# Mutating a minibinder against a cyclophilin-like domain

The target is a cyclophilin-like domain-containing protein from Lactobacillaceae.

Target sequence: MKKISIEVQGKLYLAELEESKVSNEIQEQLPLNLKLNRSGSNEYYNSLPKSIKATANGTSHVQPGYIYYFAGSNAFSLNFADLNISPYSVIEIGRIVDSSLIEVLINGPETIDIKITLL

Starting binder sequence: SEEEELENAKKGFISLVESRLEEAKRAGLADENLIKVYEELIKDIEKAKSFEDLEKALEKAAKKVKTSEKAKAKFLEFIGNLLKAIAFLKQ

Structure prediction before any mutation:
């Protein structure tokens, strides 16, 4: 696991990214500033600035505190709820370590600005 | 390796510190003293040879900050977050 920080609303939260081909391509784009949109009751997401060439098997069962990549829109996603998203599938790329960030996301506004930094 | 972990942390911390300085400037919170503290912190991070050196650099910056109460509170919260990140990295 590669250790990262996610800055939200001026506070840093600790997280980890997997060492996979998909996740490594995302790590190569860090540090990133992204504006994430809230979607459904489960996630904040938006497209990465550069496409990902690697592929991986995905899941349709998303879990709170996990970080996903959706190939269909080249999207980075912070997930905060348990949901079945079939027929869509997302690739697990990491997890939130500071669980207080999950509460921030649950109670958060329509959009958030984040900064993702490799540590 | 420990050397790689330290170098990654130094790059990450510099990125965060630079971003925070620019944010303070845009918000009108970056007086001359605060800018000097940020610049010294960046220099000390660049020279750090251990996680302990990073801790010392952050503690030094926290002791030297003299600015408005609002800007100081934000700066000290940020320093605390970076110290927490060092503890995370040392696990």
């Amino acid at each position: 696991m590669k250790k990262i920080s996610i800055e939200v609303q001026g506070k840093l939260y600790l997280a980890e990214l997997e060492e996979s081909k998909v996740s490594n391509e995302i790590q190569e784009q860090l540090p990133l500033n992204l504006k994430l949109n809230r979607s459904g009751s489960n996630e904040y997401y938006n497209s990465l600035p550069k496409s990902i060439k690697a592929t991986a098997n995905g899941t349709s069962h998303v879990q709170p505190g996990y970080i996903y990549y959706f190939a269909g829109s080249n999207a980075f996603s912070l997930n905060f709820a348990d949901l079945n998203i079939s027929p869509y599938s997302v690739i697990e790329i990491g997890r939130i370590v500071d669980s207080s960030l999950i509460e921030v996301l649950i109670n958060g506004p329509e959009t958030i600005d984040i900064k993702i930094t490799l540590l | 390796s420990e050397e790689e972990e330290l170098e990654n942390a130094k790059k990450g911390f510099i990125s965060l510190v630079e971003s925070r300085l620019e944010e303070a400037k845009r918000a009108g919170l970056a007086d001359e003293n605060l800018i000097k503290v940020y610049e010294e912190l960046i220099k000390d991070i660049e020279k750090a040879k251990s996680f302990e050196d990073l801790e010392k650099a952050l503690e030094k910056a926290a002791k030297k900050v003299k600015t408005s109460e609002k800007a100081k509170a934000k700066f000290l919260e940020f320093i605390g977050n970076l110290l927490k990140a060092i503890a995370f990295l040392k696990q």

Every structure and every effect on binding described here is a computational prediction, not a measurement.

## A9I/F88D

A9I/F88D, applied to the starting binder, yields a far looser predicted binder of the target. The binder's A9, in helix 1, only grazes the target's L119. Its F88, in helix 4, lies against the target's K3, L14, E16 and V97 and hydrogen-bonds to K3 through its backbone.

The mutant has no reliable bound structure, so its contacts cannot be read. Aspartate puts a small, charged group where a broad ring was, close to the acidic E16. That is a plausible cause, but the bulkier residue at position 9 may also contribute. The starting design remains the baseline.

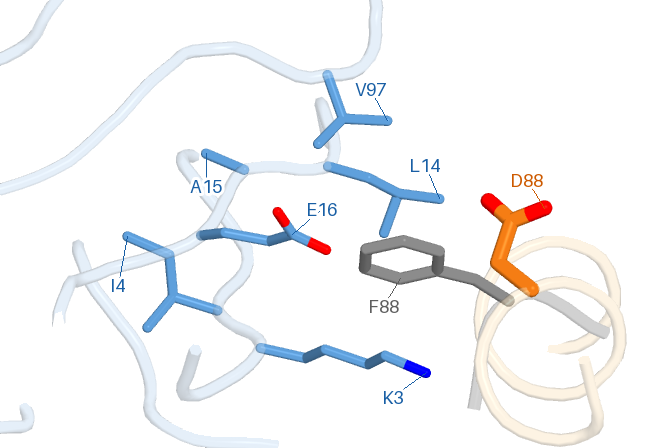
F88D, laid onto the earlier design's pose, near target K3, L14, E16 and V97, with the old side chain gray, the new one orange and the target's residues blue. These views use one predicted model apiece and draw its polar contacts as dashes; the text follows the consensus of the predictions, so the two can differ.

## N8T

Introduce N8T and what you get is a large improvement in predicted binding. The binder's N8, in helix 1, merely brushes the target's K2, L118 and L119, whereas T8 settles against both leucines.

Asparagine ends in a polar amide that has little to offer a leucine. Threonine is similar in size but carries a methyl group, which probably suits this nonpolar patch better. N8T enters the baseline.

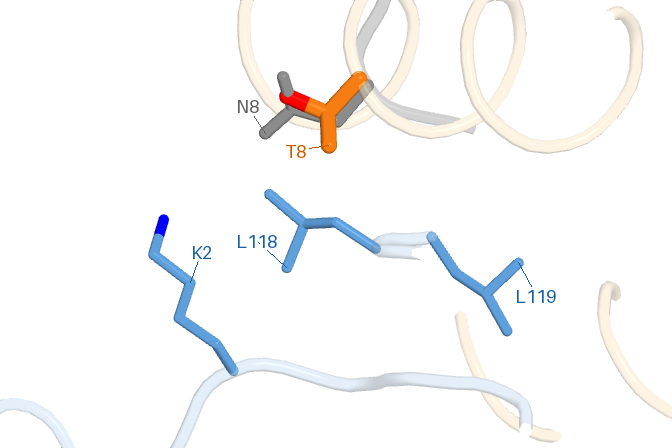
Position 8 before and after N8T, with target K2, L118 and L119.

## A9M

For mutant A9M, the prediction is a large loss of affinity. Locally the mutation looks helpful, since methionine rests against the target's L119, which alanine hardly reaches. In helix 4, however, the binder's K84 loses both its packing on target L14 and its salt bridge to D98, and F88 loses touch with E16.

The longer side chain may shift how the binder sits, gaining a nearby contact at the expense of distant ones. The baseline keeps A9.

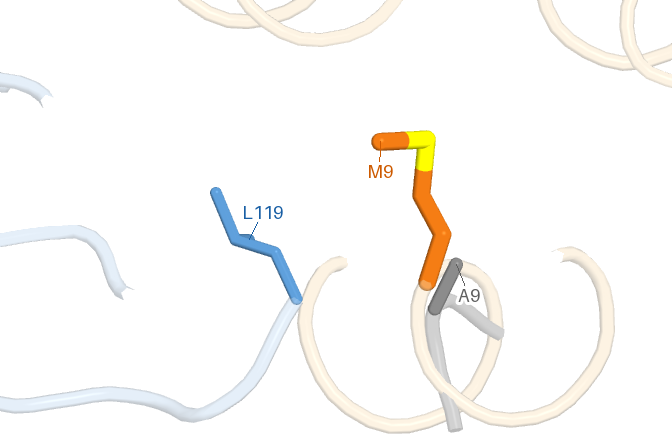
A9M beside target L119.

## N81E

If we introduce N81E, what we see in the model is tighter binding. The binder's N81, in helix 4, packs against target L12. Glutamate keeps that contact, adds packing against K11 and forms a hydrogen bond to the backbone of L12.

The extra methylene probably provides the reach for these contacts. A negative charge should also be comfortable beside the target's lysine, although no salt bridge appears. The baseline now carries N8T/N81E.

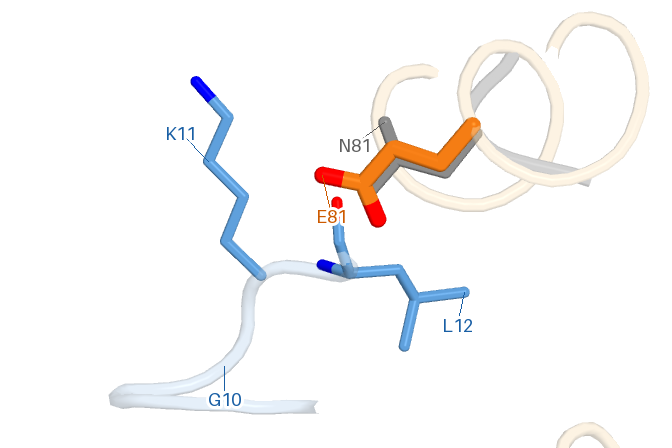
N81E with target G10, K11 and L12.

## T8V/L16T

T8V/L16T is predicted to weaken binding to the target. Valine has nearly the shape of threonine and keeps the contacts with target L118 and L119. The visible damage is further along helix 1, where the binder's L16 spans target L12, K115 and T117 but the shorter T16 reaches only L12. A new hydrogen bond from the backbone of binder S15 to K115 does not make up the difference.

Lost packing at position 16 is the likelier explanation, though neither mutation is tested alone. Both are dropped.

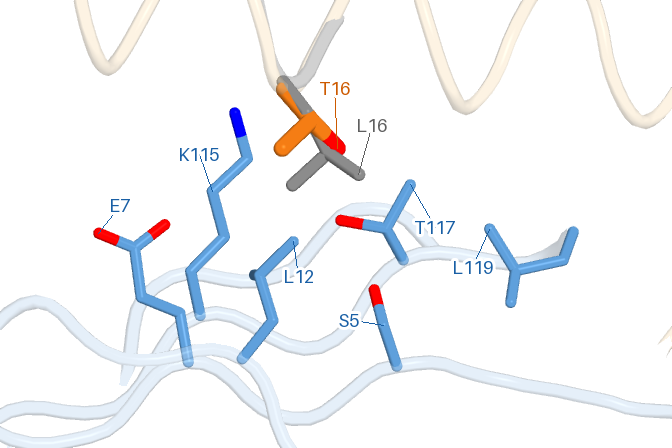
L16T among target residues including L12, K115 and T117.

## K90Q

K90Q, applied to the baseline, yields a binder predicted to be about equivalent to it. Position 90 lies at the end of the binder's helix 4, and neither lysine nor glutamine makes a lasting contact with the target from there. Exchanging one long polar side chain for another away from the interface would be expected to matter little. K90 stays.

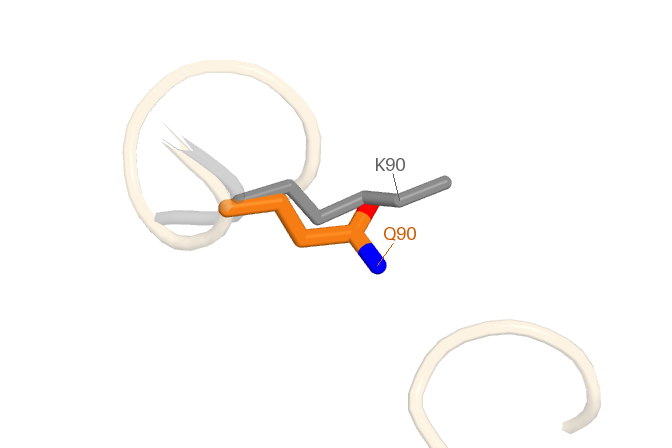
K90Q, with no target residue close enough to be drawn.

## S15V

Introduce S15V and what you get is essentially no shift in computed binding. The binder's S15, in helix 1, hydrogen-bonds to target K115. Valine has no hydroxyl and gives up this bond, but it packs against P31 and T117 instead.

The polar contact and the nonpolar ones seem to be worth about the same, so changed contacts need not mean a changed outcome. The baseline retains serine.

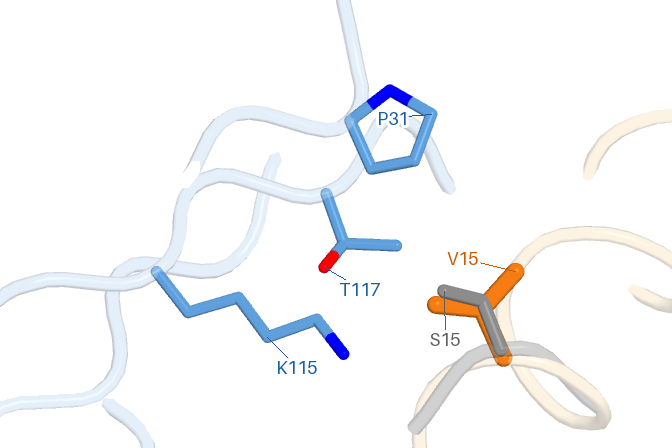
S15V near target P31, K115 and T117.

## T8W

Mutant T8W comes with a large predicted drop in affinity. The binder's T8 touches both L118 and L119 of the target, while tryptophan lies against K2 and L118 and leaves L119 behind.

The indole ring is probably too large to nestle against the leucine pair as threonine does. More hydrophobic surface appears to be of little use if its shape does not fit, and the baseline keeps T8.

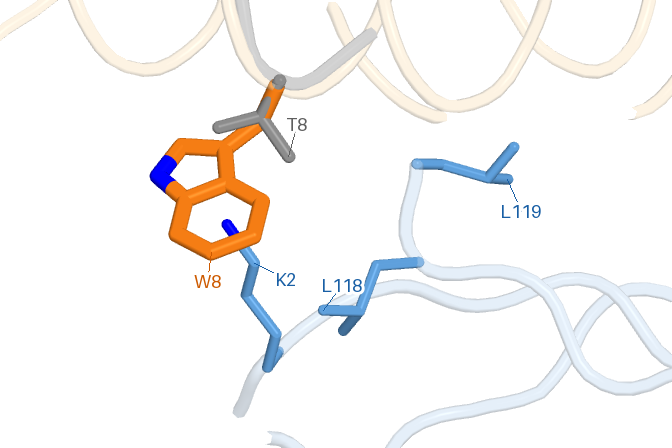
T8W alongside target K2, L118 and L119.

## A9W/E23K

If we introduce A9W/E23K, what we see is much looser predicted binding. The binder's E23, in helix 1, sits close to the like-charged E7 of the target, and lysine turns that pairing into a salt bridge. W9 packs against target L119, and the backbone of binder Q91 gains a hydrogen bond to K3. Meanwhile, T8 loses its contact with L119.

Tryptophan may be crowding T8 away, which would fit the poor result with methionine at position 9. E23K looks chemically sensible, but its own effect cannot be separated out. Neither mutation is kept.

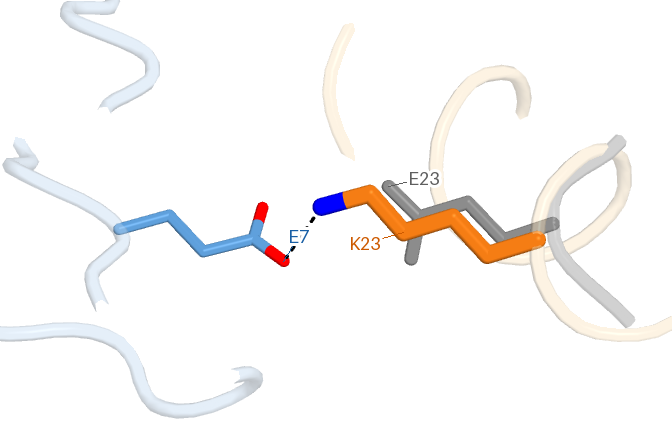
E23K next to target E7.

## R20S/F88E

R20S/F88E sharply weakens modelled binding to the target. In the baseline, the binder's R20 reaches from helix 1 to form a salt bridge with target E7 and a hydrogen bond to the backbone of G10. Serine is too short and lacks the charge to do the same. Glutamate at position 88 replaces the ring with an acid near the target's E16 and its nonpolar L14 and V97.

No dependable pose emerges for this mutant, so these explanations rest on chemistry alone, and either mutation could be responsible. The baseline is unchanged.

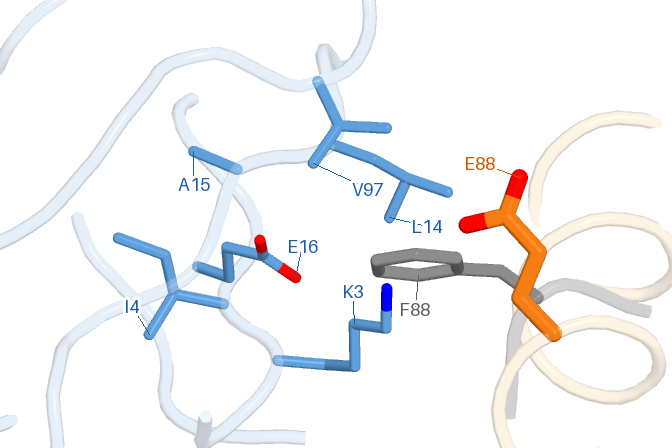
F88E with target K3, L14, E16 and V97.

## F88I

F88I, applied on its own, yields a binder expected to hold the target far more loosely. Of the target residues that the binder's F88 covers, isoleucine retains only L14. The contacts with K3, E16 and V97 vanish, along with the backbone hydrogen bond to K3, and binder K84 also slips off L14.

Isoleucine is thoroughly hydrophobic, so the result suggests that this site needs the reach and flat face of the phenyl ring as well. F88 stays.

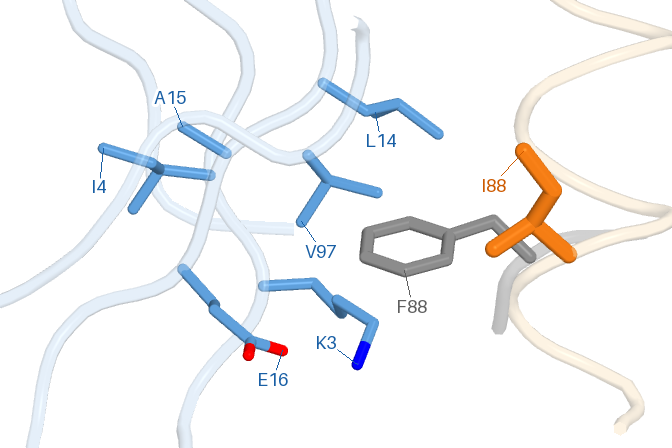
F88I facing target K3, L14, E16 and V97.

## R20L

Introduce R20L and what you get is a decline in predicted binding. Leucine cannot replace arginine's salt bridge to target E7 or its hydrogen bond to the G10 backbone, and it finds no stable contact of its own. The binder's K74 picks up a hydrogen bond to G10, while F88 loses its backbone bond to K3.

This part of the target seems to call for a long, positively charged hydrogen-bond donor, with K74 only a partial substitute. The baseline keeps R20.

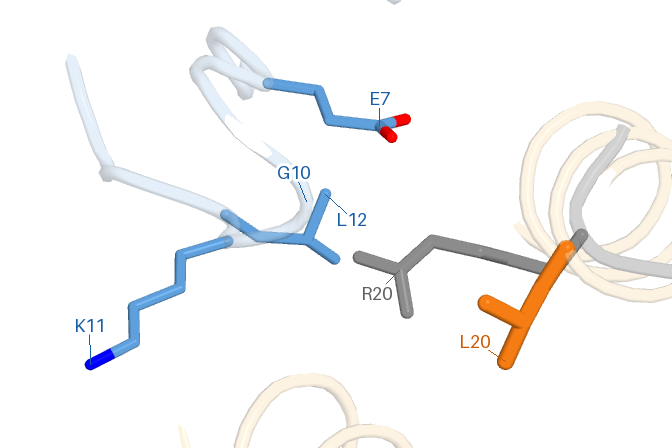
R20L near target E7, G10, K11 and L12.

## T8E/V17S

For mutant T8E/V17S, computed affinity falls steeply. Glutamate at position 8 still packs against target L118 and L119, and position 17, also in the binder's helix 1, has no persistent target contact as either valine or serine. The contacts therefore do not explain the loss.

A charge beside the leucines may be costly, or serine may weaken the binder's own fold. Both mutations are discarded.

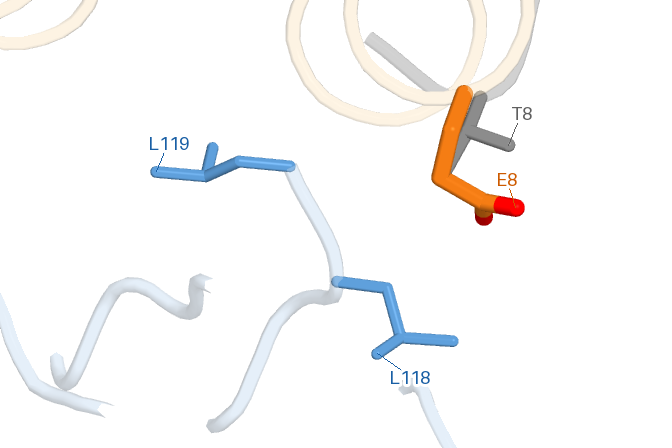
T8E against target L118 and L119.

## E81D/F88H

If we introduce E81D/F88H, what the model shows is far looser binding. Aspartate at binder position 81 keeps the packing and backbone hydrogen bond with target L12 and forms a salt bridge with K11. The binder's L82 also comes to touch L12. Histidine at 88, however, contacts only L14, and binder K84 loses its packing there.

The pattern resembles F88I, which points toward the smaller, more polar ring as the problem, although E81D is not tested separately. The baseline keeps E81 and F88.

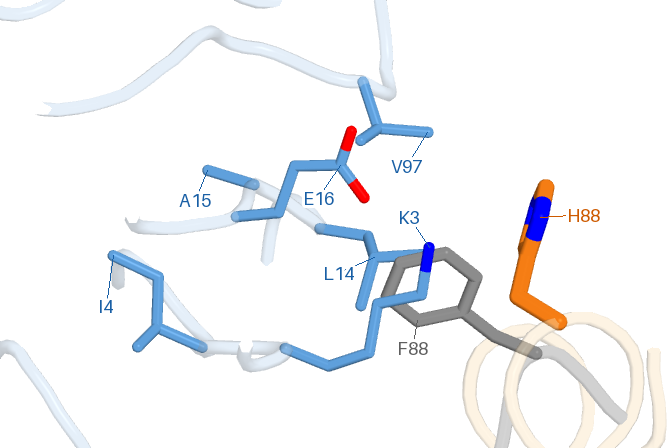
F88H with target K3, L14, E16 and V97.

## E81R

E81R is predicted to weaken binding to the target greatly. Arginine at this binder position still packs against target L12 and hydrogen-bonds to its backbone, but it now places a positive charge near K11, where glutamate packed.

With the L12 contacts preserved, repulsion from the lysine is the most likely cause. E81 stays in the baseline.

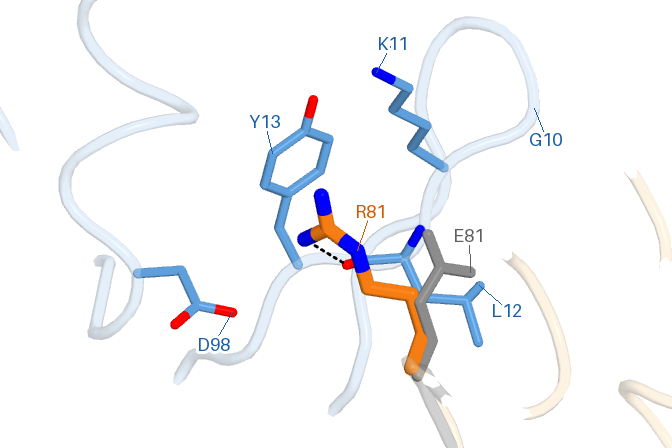
E81R beside target residues including K11 and L12.

## E77K/L89I

E77K/L89I, applied to the baseline, yields a tighter predicted binder of the target. Both positions are in the binder's helix 4. E77 scarcely meets target K11, whereas K77 packs against it. L89 packs against K3 and L119, while I89 keeps L119 and trades the K3 packing for a hydrogen bond from its own backbone. In addition, binder F88 gains contact with target A15, and the backbone of Q91 bonds to K3.

The end of the helix may be seating better against K3. Lysine beside lysine is less intuitive, though their hydrocarbon stems can touch while the charged tips point apart. Neither mutation can be credited alone, and both join N8T/N81E in the baseline.

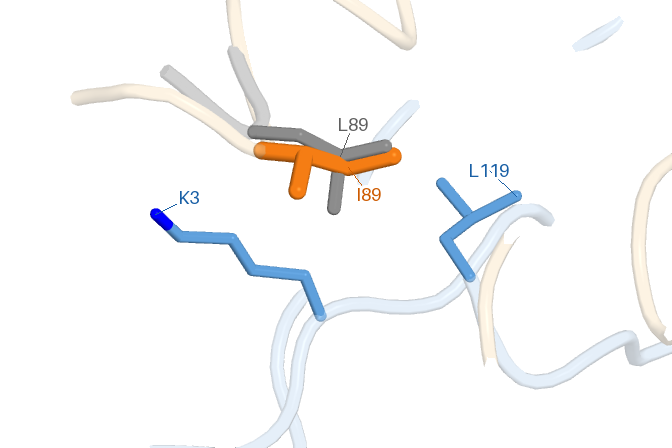
L89I with target K3 and L119.

## E81W/F88L

Introduce E81W/F88L and what you get is a steep decline in modelled binding. W81 spreads over the target's S5, L12, Y13, L14 and L119 and keeps the hydrogen bond to the L12 backbone, but leaves K11. L88 touches only L14.

Elsewhere, binder R20 gains packing on L12, and I89 exchanges its hydrogen bond to K3 for packing. Both S15 and L16 lose hold of target K115. Tryptophan's broad footprint does not translate into a better pair, and neither mutation is adopted.

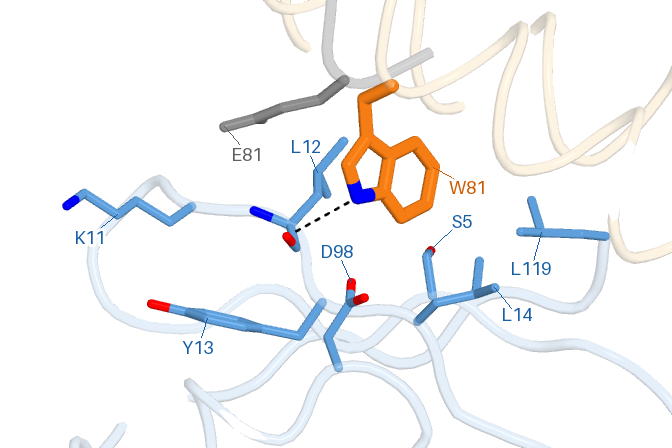
E81W among target residues including S5, L12, Y13, L14 and L119.

## F88L

Mutant F88L shows a large loss of predicted affinity. The binder's leucine again reaches only target L14, giving up K3, A15, E16 and V97. As in the double mutant, I89 swaps its bond to K3 for packing, and S15 and L16 detach from K115.

F88L alone thus reproduces those distant losses, leaving the effect of E81W uncertain. The phenyl ring appears to help position the whole binder, including helix 1. F88 is retained.

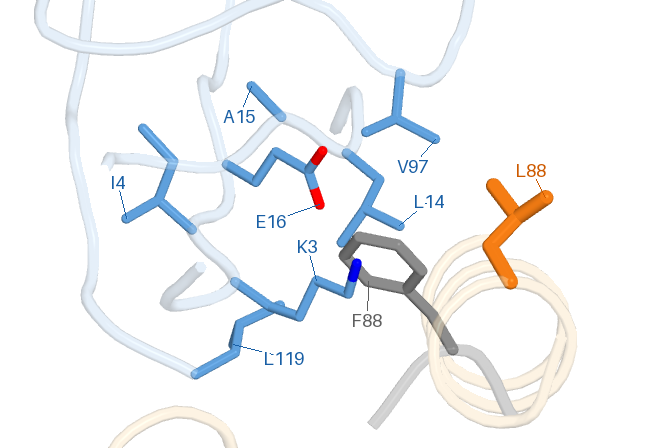
F88L near target residues including K3, L14, A15, E16 and V97.

## The resulting design

The best design carries N8T/E77K/N81E/L89I. It is predicted to bind far better than the starting binder, with a confidently modelled interface.

Final binder sequence: SEEEELETAKKGFISLVESRLEEAKRAGLADENLIKVYEELIKDIEKAKSFEDLEKALEKAAKKVKTSEKAKAKFLKFIGELLKAIAFIKQ

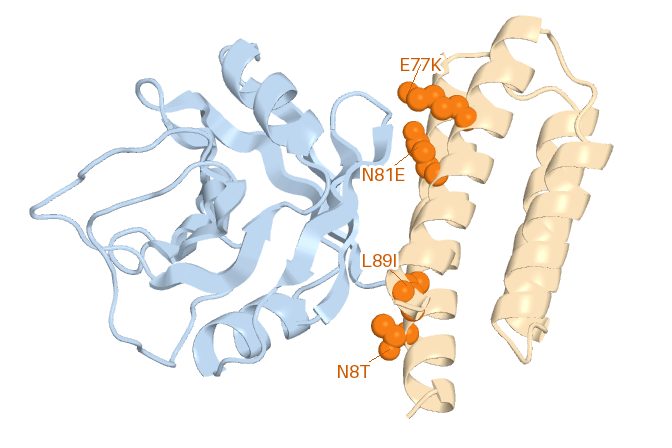
The whole final complex, with the target pale blue, the binder pale orange and the side chains that differ from the start as orange spheres.

## What this target wants from a binder

In the binder's helix 4, the predictions favor phenylalanine at 88, covering the target's K3, L14, A15, E16 and V97. Isoleucine and leucine fall well short there, as does every mutant containing histidine or an acid at that position. They favor glutamate at 81, beside target K11 and L12, and strongly disfavor arginine. K77 and I89 are supported as a pair. Binder F78 on target L12 and K84 on L14 and D98 also carry the interface, though neither is mutated here.

In helix 1, the predictions favor a compact threonine at 8 against target L118 and L119, a small alanine at 9, and arginine at 20 for target E7 and G10. Leucine at 16 is probably useful for spanning L12, K115 and T117, while the untested F13 rests on L119. Position 15 accepts serine or valine, and position 90, back in helix 4, accepts lysine or glutamine.

The predictions argue against bulk at 8 or 9, against removing the charge at 20 and, most consistently, against giving up the phenyl ring at 88.